Biochemist: The target is a bacterial ferrous iron transporter FeoA-like domain-containing protein.

Its sequence: MMPLSSVPPGKYRIAEIAGGRNFLMRLSNMGVLKGDMITVIKPAPGPVIIAKGQTRIGIGPGMANRIYVVPQA

The starting antibody Fv, numbered sequentially along each chain: VH: QVQLVQSGAEVKKPGASVKVSCKAFGYTFTKLLLHWVRQAPGQGLEWVGWIDPNHGNANYAQKFQGRVTMTRDTSISTAYMELSRLRSDDTAVYYCARLSTLRRGYPALDYWGQGTMVTVSS VL: DIQMTQSPSSVSASVGDRVTIACRASQSISKLLNWYQQRPGKAPQLLIYAASRLQSGVPSRFSGSGSGTDFTLTINSLQPEDFATYYCQQGYSSRLTFGGGTKLEIK

In silico complex, binder last:
């Protein structure tokens, strides 16, 4: 698995999130959970823009560095 | 030229600790996860854990939880694995290996250190 | 954890033979399977990633196939340098696991 901040555009599954309960709650409130299927639309540098269904979510660099993904076929 | 260079062989007594280093060359140390894998003599490969050098977060195999600590020093591009309360079945070669993104984003351990032999003898 | 079962544990073969090594995952891992070659006294080296993609510099006599739970590594026309131990490894989970290895010995 790789940090979300280091992957090219494509389809991914969130395999791990590195953070305490407050960080996990912030991501959950944005609709970002471990196990989610996402599409990376705009990679780093700058905010990573992902799609989850019809929703687009901007992930800042600090958050993207703590979200780990694997490719989804 | 990507290279991972590990510290030299160690001989330890049961109950001691060992700290193995892995110095990275030829790539941006903080961009890729670094894994630790061990191999007891005549045995297969066993995953120990990984560290993210960017912020120092680590994840350990359940077997090693509570005995292993992974750290890094980004100023010298070096990762460390410390294993405490050593016992004879910790005798193994310990490898560091980087996880990189290959074609189409697929991850693999594409470069490995030369290995560090740790011998635990009573 | 995802368990990886490799078979056979060892195989004897001659130069020029074709060898197939199997790897089975305890759950679907899609194509997130890698193969490594380890020569005696050396660190493992990446051979195949994503089940079937050859790493740069790997000879075309090596091939991989499979998806889901069942994977194979095939070596066509064995060469002397191919006598080594081969490991599969899943990268589907945040916690990596390896197969038990297959030692390929000269007959």

Structural biologist: The structures and binding effects, however plausible, are all computed predictions rather than measurements.

Biochemist: The first round is VH W50M. What does that tryptophan touch?

Structural biologist: It sits in CDR-H2, against target M1 and Y68. With methionine, the design ranks far worse than the start, and the model cannot place it reliably. A thin, flexible chain probably cannot replace the broad ring that spans both residues.

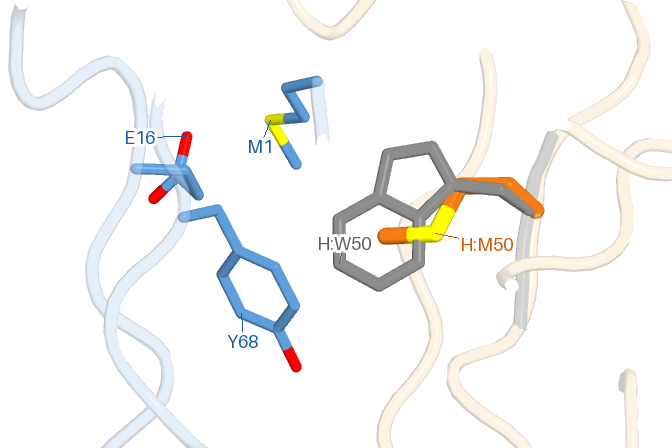
VH W50M overlaid on the starting pose near target M1, E16 and Y68, with the old side chain gray, the new one orange and target residues blue. In every panel, a dashed line is a polar contact in that particular model; the text goes by what most predictions agree on, which may be fewer bonds.

Biochemist: What about VH G105I, in CDR-H3?

Structural biologist: The glycine only grazes target M2, P8 and P71. The variant is far less likely to bind, by the model. No dependable pose emerges, but a side chain that branches next to the backbone may distort the loop.

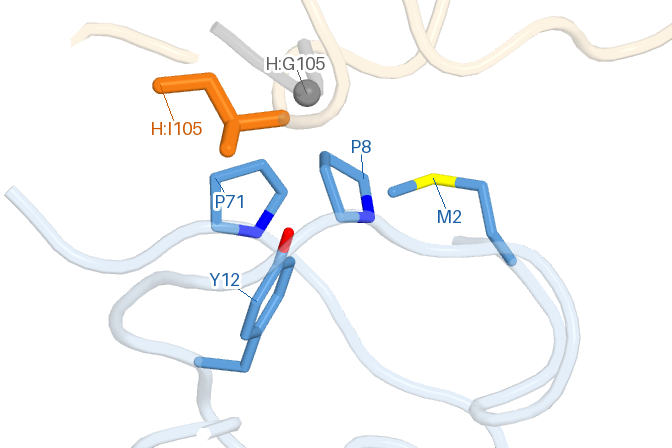
VH G105I overlaid on the starting pose near target M2, P8, Y12 and P71.

Biochemist: How does VH N57Y fare?

Structural biologist: This CDR-H2 asparagine rests against target A18. Tyrosine ranks far better, so this design becomes the parent for later edits. The ring also lies on A18, and probably covers that small nonpolar side chain more fully. Elsewhere, VH W50 gains contact with target E16, VH P107 shifts from target M2 to M1, and VL L32 loses target P71.

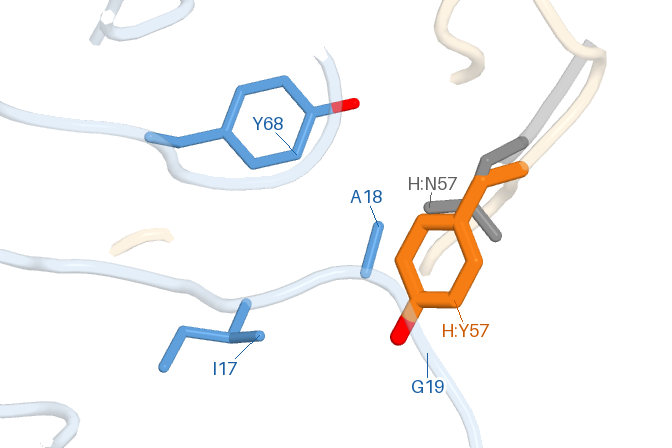
VH N57Y with target I17, A18, G19 and Y68.

Biochemist: In the light chain, what does VL S94P do?

Structural biologist: The serine, in CDR-L3, touches target M1 and E16 and hydrogen-bonds to the latter. Proline underperforms the parent in silico. It meets target M1 and A15 but has no hydroxyl for the glutamate. VH Y57 picks up a hydrogen bond to target E16, apparently without making up the loss.

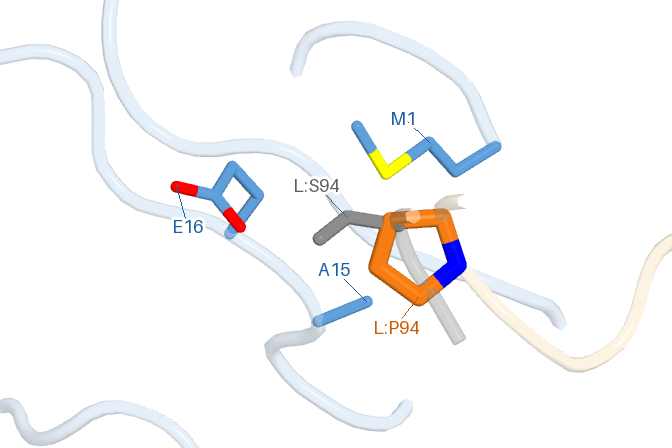
VL S94P with target M1, A15 and E16.

Biochemist: And VH H55Y, back in CDR-H2?

Structural biologist: The histidine lies against target R66 and hydrogen-bonds to target Y68 and the N65 backbone. Tyrosine ranks far worse. There is no trustworthy pose to inspect, though its longer aromatic side chain may not fit beside the target's helix.

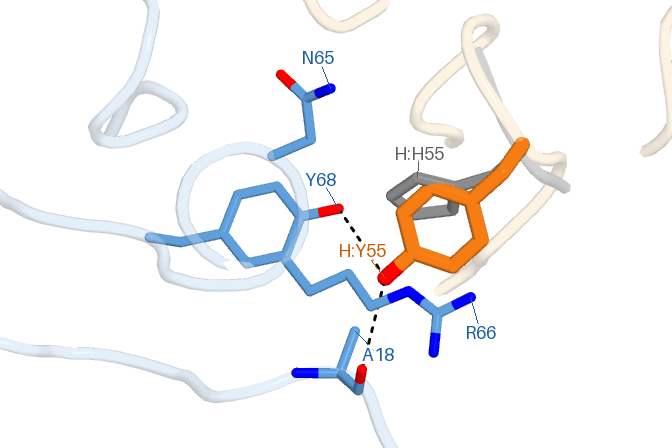
VH H55Y with target A18, N65, R66 and Y68.

Biochemist: What happens with VH N59Y?

Structural biologist: In the parent, this CDR-H2 asparagine hydrogen-bonds to target E16. The variant is less likely to bind, by the model. Tyrosine touches E16 without that bond, while VH W50 loses target E16, and VH L33 and P107 lose target M1. The carboxylate seems better served here by a compact polar partner.

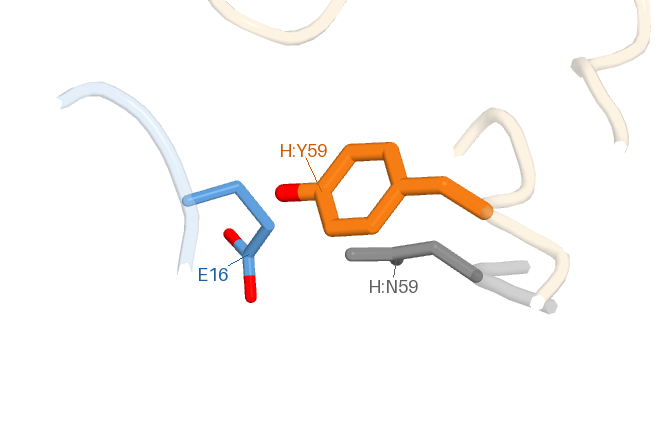
VH N59Y with target E16.

Biochemist: How does VH G105R compare with the parent?

Structural biologist: Here the glycine just brushes target M2 and P71. Arginine ranks about the same and is not kept. It leans on target P71 and hydrogen-bonds to the target Q72 backbone, for no net benefit. Since a long side chain is tolerated, isoleucine's trouble probably lies in its branching or nonpolar character rather than size.

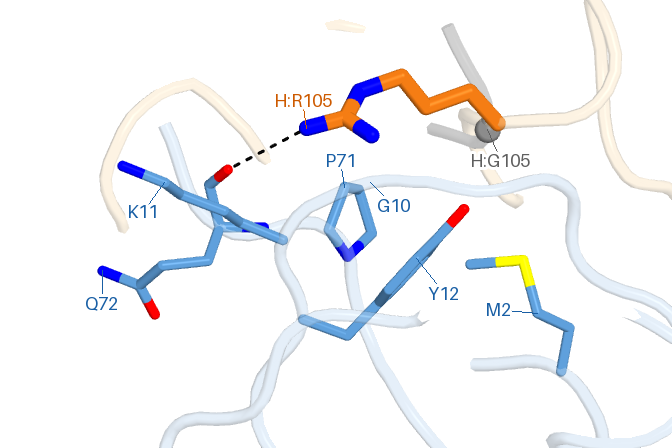
VH G105R with target M2, G10, K11, Y12, P71 and Q72.

Biochemist: Next is VH L99W. Where does the leucine sit?

Structural biologist: In CDR-H3, against target M1. Tryptophan underperforms by a wide margin in silico. It forms a hydrogen bond to the M1 backbone, but leucine's packing is gone, and VH P107 loses that methionine too. The bulky ring likely disrupts a close nonpolar fit.

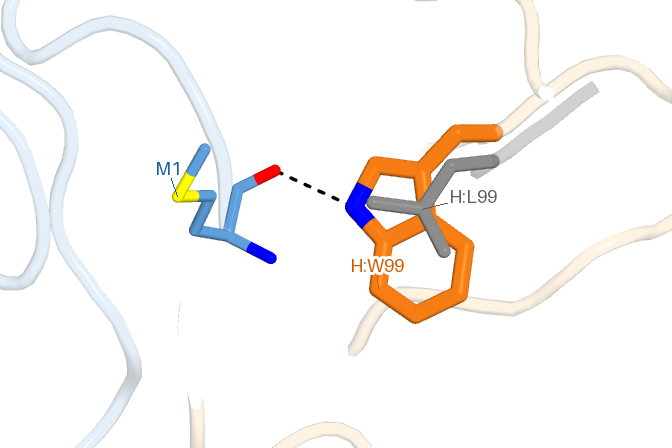
VH L99W with target M1.

Biochemist: What comes of VL S94Y?

Structural biologist: It replaces the serine that touches target M1 and bonds to target E16. By the model, the variant is far less likely to bind, and its placement is uncertain. Tyrosine has a hydroxyl too, but probably holds it too far out to make the same bond.

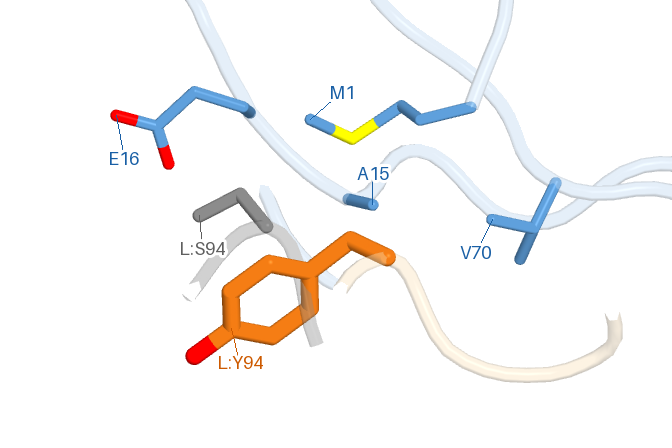
VL S94Y with target M1, A15, E16 and V70.

Biochemist: And VH D52Y?

Structural biologist: This CDR-H2 aspartate both contacts and hydrogen-bonds to target Y68. The edit ranks far worse, with no convincing complex. Presumably the short carboxylate is well placed to accept a bond from the target's hydroxyl, and a large ring crowds the spot.

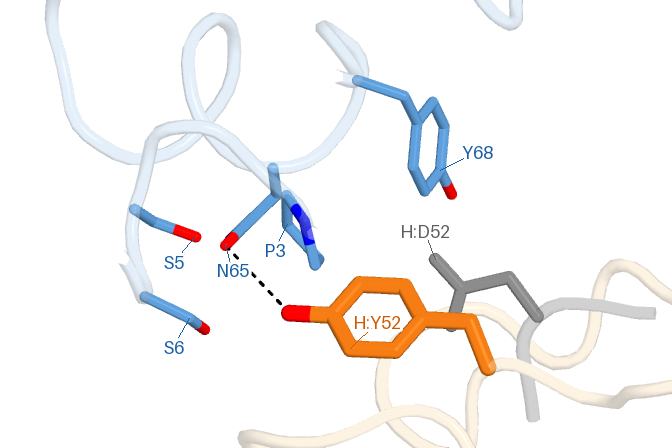
VH D52Y with target P3, S5, S6, N65 and Y68.

Biochemist: What does the model make of VH H55E?

Structural biologist: The parent's histidine engages target N65, R66 and Y68. Glutamate underperforms heavily in silico. One might expect a salt bridge to R66, but the antibody adopts a different pose, where the glutamate touches target G20 and N22 and bonds to the backbone of target N22 and F23. That suggests the original site accommodates a negative charge poorly.

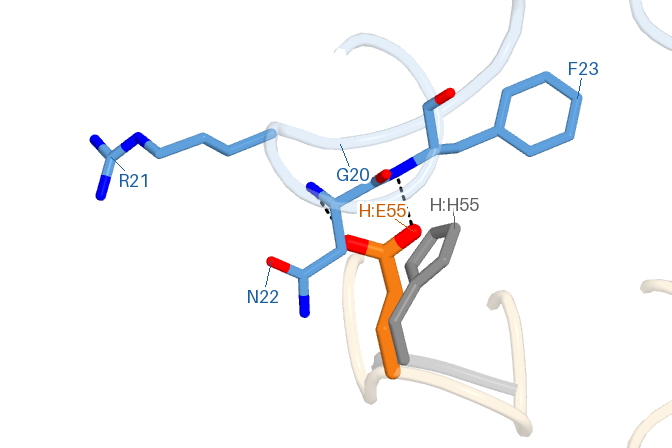
VH H55E with target G20, R21, N22 and F23, the parent overlaid on the variant's pose.

Biochemist: How about VH L99F?

Structural biologist: The leucine's partner is again target M1. Phenylalanine ranks far worse. It still contacts M1, although VH P107 loses that residue and VL S94 loses its packing against target E16. Taken with tryptophan, this suggests that the space suits leucine's shape and has little room for an aromatic ring.

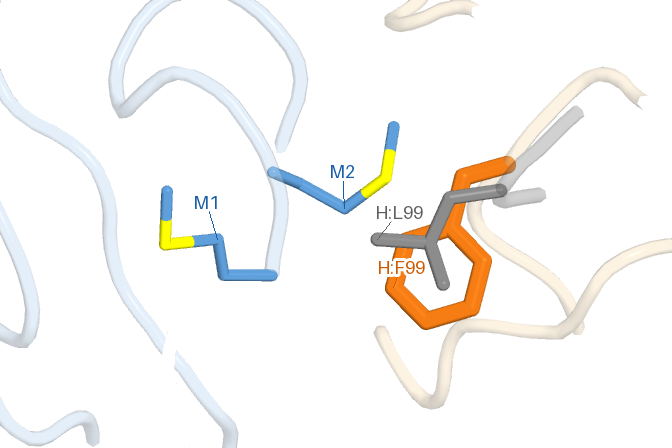
VH L99F with target M1 and M2.

Biochemist: Further along CDR-H3, what does VH P107I do?

Structural biologist: The proline sits against target M1. With isoleucine, the design is much less likely to bind, by the model. The new side chain reaches both target M1 and M2, so the contacts don't explain the drop. Proline may be holding the loop in shape.

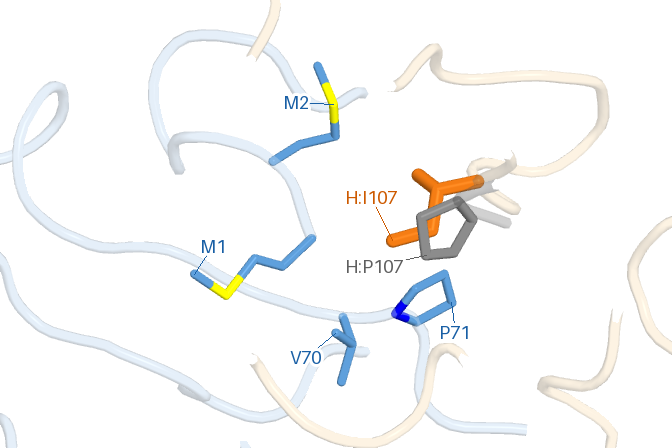
VH P107I with target M1, M2, V70 and P71.

Biochemist: What happens with VH H55I?

Structural biologist: It replaces the histidine that lies on target R66 and bonds to target N65 and Y68. Isoleucine outperforms in silico and joins VH N57Y in the parent. It keeps the R66 contact and gives up both hydrogen bonds. A compact nonpolar group may suit the arginine's hydrocarbon stem without tyrosine's bulk or glutamate's charge, and histidine's bonds may scarcely have repaid the cost of shedding water.

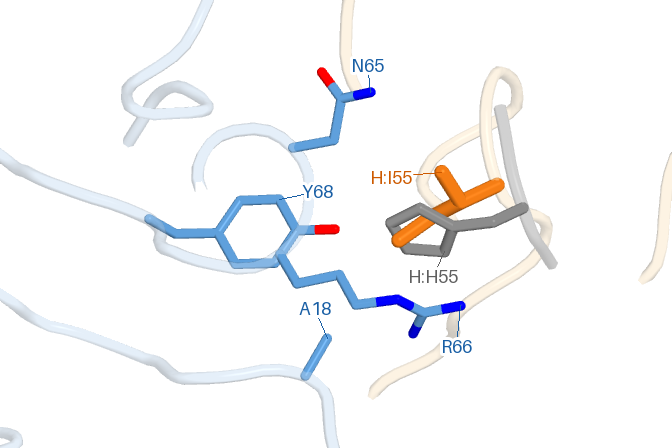
VH H55I with target A18, N65, R66 and Y68.

Biochemist: On that parent, how does VH P107W fare?

Structural biologist: The proline now touches target M1 and P71. Tryptophan ranks far worse. It meets target M1 and V70, while VH L33 loses target M1 and VH T101 loses target M2. As with isoleucine, losing proline's backbone constraint is a plausible cause, perhaps compounded by bulk.

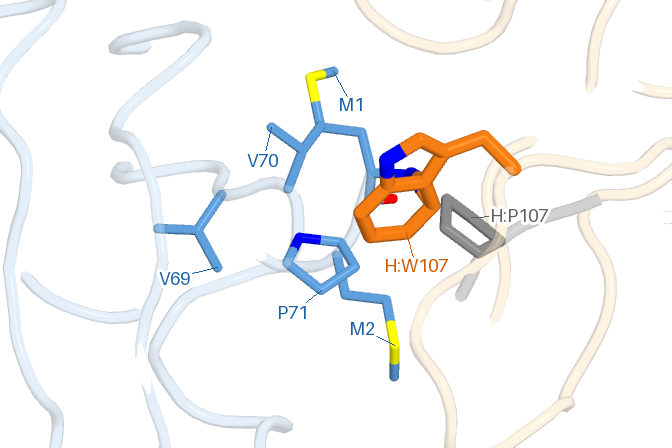
VH P107W with target M1, M2, V69, V70 and P71.

Biochemist: VH R104E reverses a charge. What follows?

Structural biologist: This CDR-H3 arginine makes only glancing contact with target P71. The variant ranks about level with the parent, which stays unchanged. Glutamate is just as peripheral, so charge here seems to matter little.

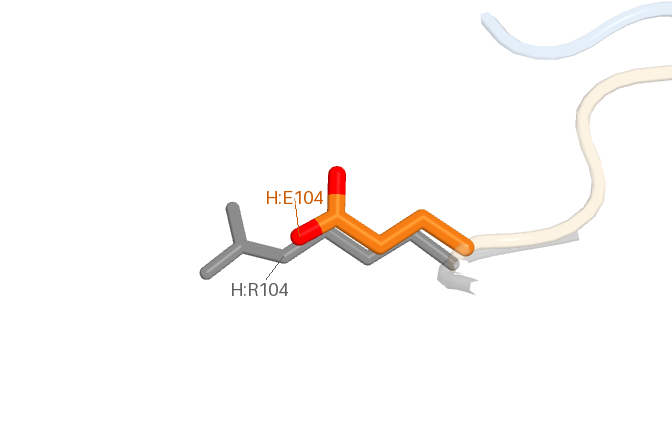
Close-up of VH R104E, with no target residue near enough to draw.

Biochemist: And VL G91A?

Structural biologist: The glycine, in CDR-L3, skims target V70. The alanine variant is more likely to bind, by the model, and becomes the parent. Alanine hardly reaches V70 either. VH N59 gains a hydrogen bond to target E16, while VH L33 loses target M1 and VH P107 loses target P71. These contacts don't clearly explain the gain; alanine may steady the loop by restricting its backbone.

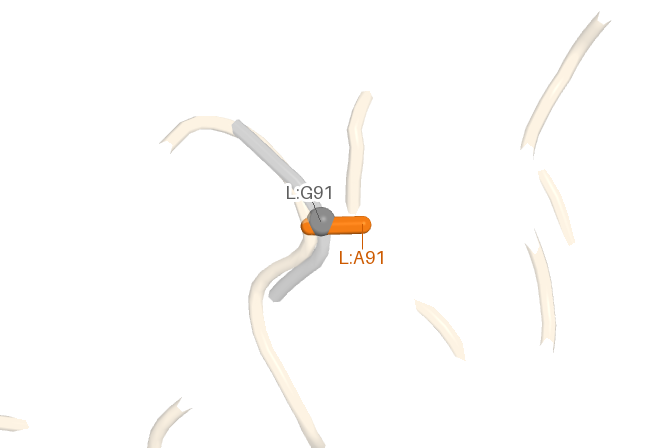
Close-up of VL G91A, with no target residue near enough to draw.

Biochemist: What about VL S94V?

Structural biologist: The serine still touches target M1 and bonds to target E16. Valine underperforms sharply in silico. Like proline, it contacts target M1 and A15 and offers no hydroxyl. VH W50 and N59 also lose target E16, although VH Y57 gains a bond to it. All three replacements point to a need for a small hydrogen-bond donor here.

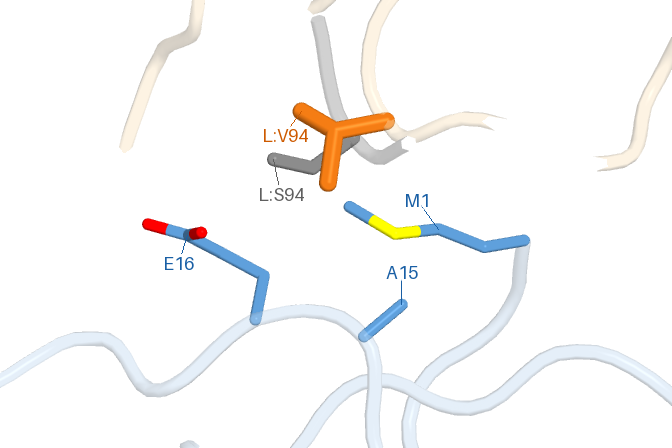
VL S94V with target M1, A15 and E16.

Biochemist: Which design is best overall?

Structural biologist: The one carrying VH N57Y + VH H55I + VL G91A. It ranks far better than the start, and its interface is predicted with confidence.

Its sequence: VH: QVQLVQSGAEVKKPGASVKVSCKAFGYTFTKLLLHWVRQAPGQGLEWVGWIDPNIGYANYAQKFQGRVTMTRDTSISTAYMELSRLRSDDTAVYYCARLSTLRRGYPALDYWGQGTMVTVSS VL: DIQMTQSPSSVSASVGDRVTIACRASQSISKLLNWYQQRPGKAPQLLIYAASRLQSGVPSRFSGSGSGTDFTLTINSLQPEDFATYYCQQAYSSRLTFGGGTKLEIK

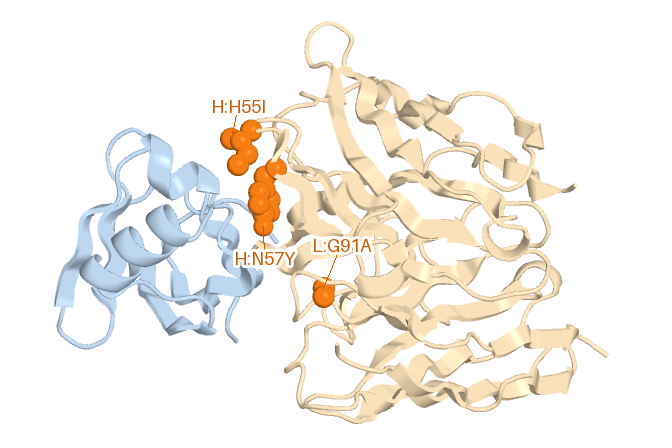
The whole final complex, with the target pale blue, the binder pale orange and the side chains that differ from the start as orange spheres.

Biochemist: So what does this target want from a binder?

Structural biologist: The predictions favor a close fit around target M1, E16 and Y68, with the broad ring of VH W50 touching all three. Target M1 is best matched by an aliphatic leucine at VH 99. The polar groups favor short hydrogen-bonding partners: VL S94 and VH N59 for target E16, and VH D52 for target Y68.

Around that core, they favor an aromatic ring at VH 57 over target A18 and a compact nonpolar residue at VH 55 against target R66. Proline at VH 107 and alanine at VL 91 are also preferred, probably for loop shape. The modelled interface further includes VH T101 on target M2, VH Y106 on target P71, VL L32 on target V70 and VL Y92 on target R13, though no round tests those positions.

The predictions argue against aromatic rings at VH 52, 55, 59, 99 and 107 or at VL 94. They also disfavor methionine at VH 50, glutamate at VH 55, isoleucine at VH 105 or 107, and removing the hydroxyl at VL 94. The charge changes at VH 104 and 105, on the rim, make little predicted difference.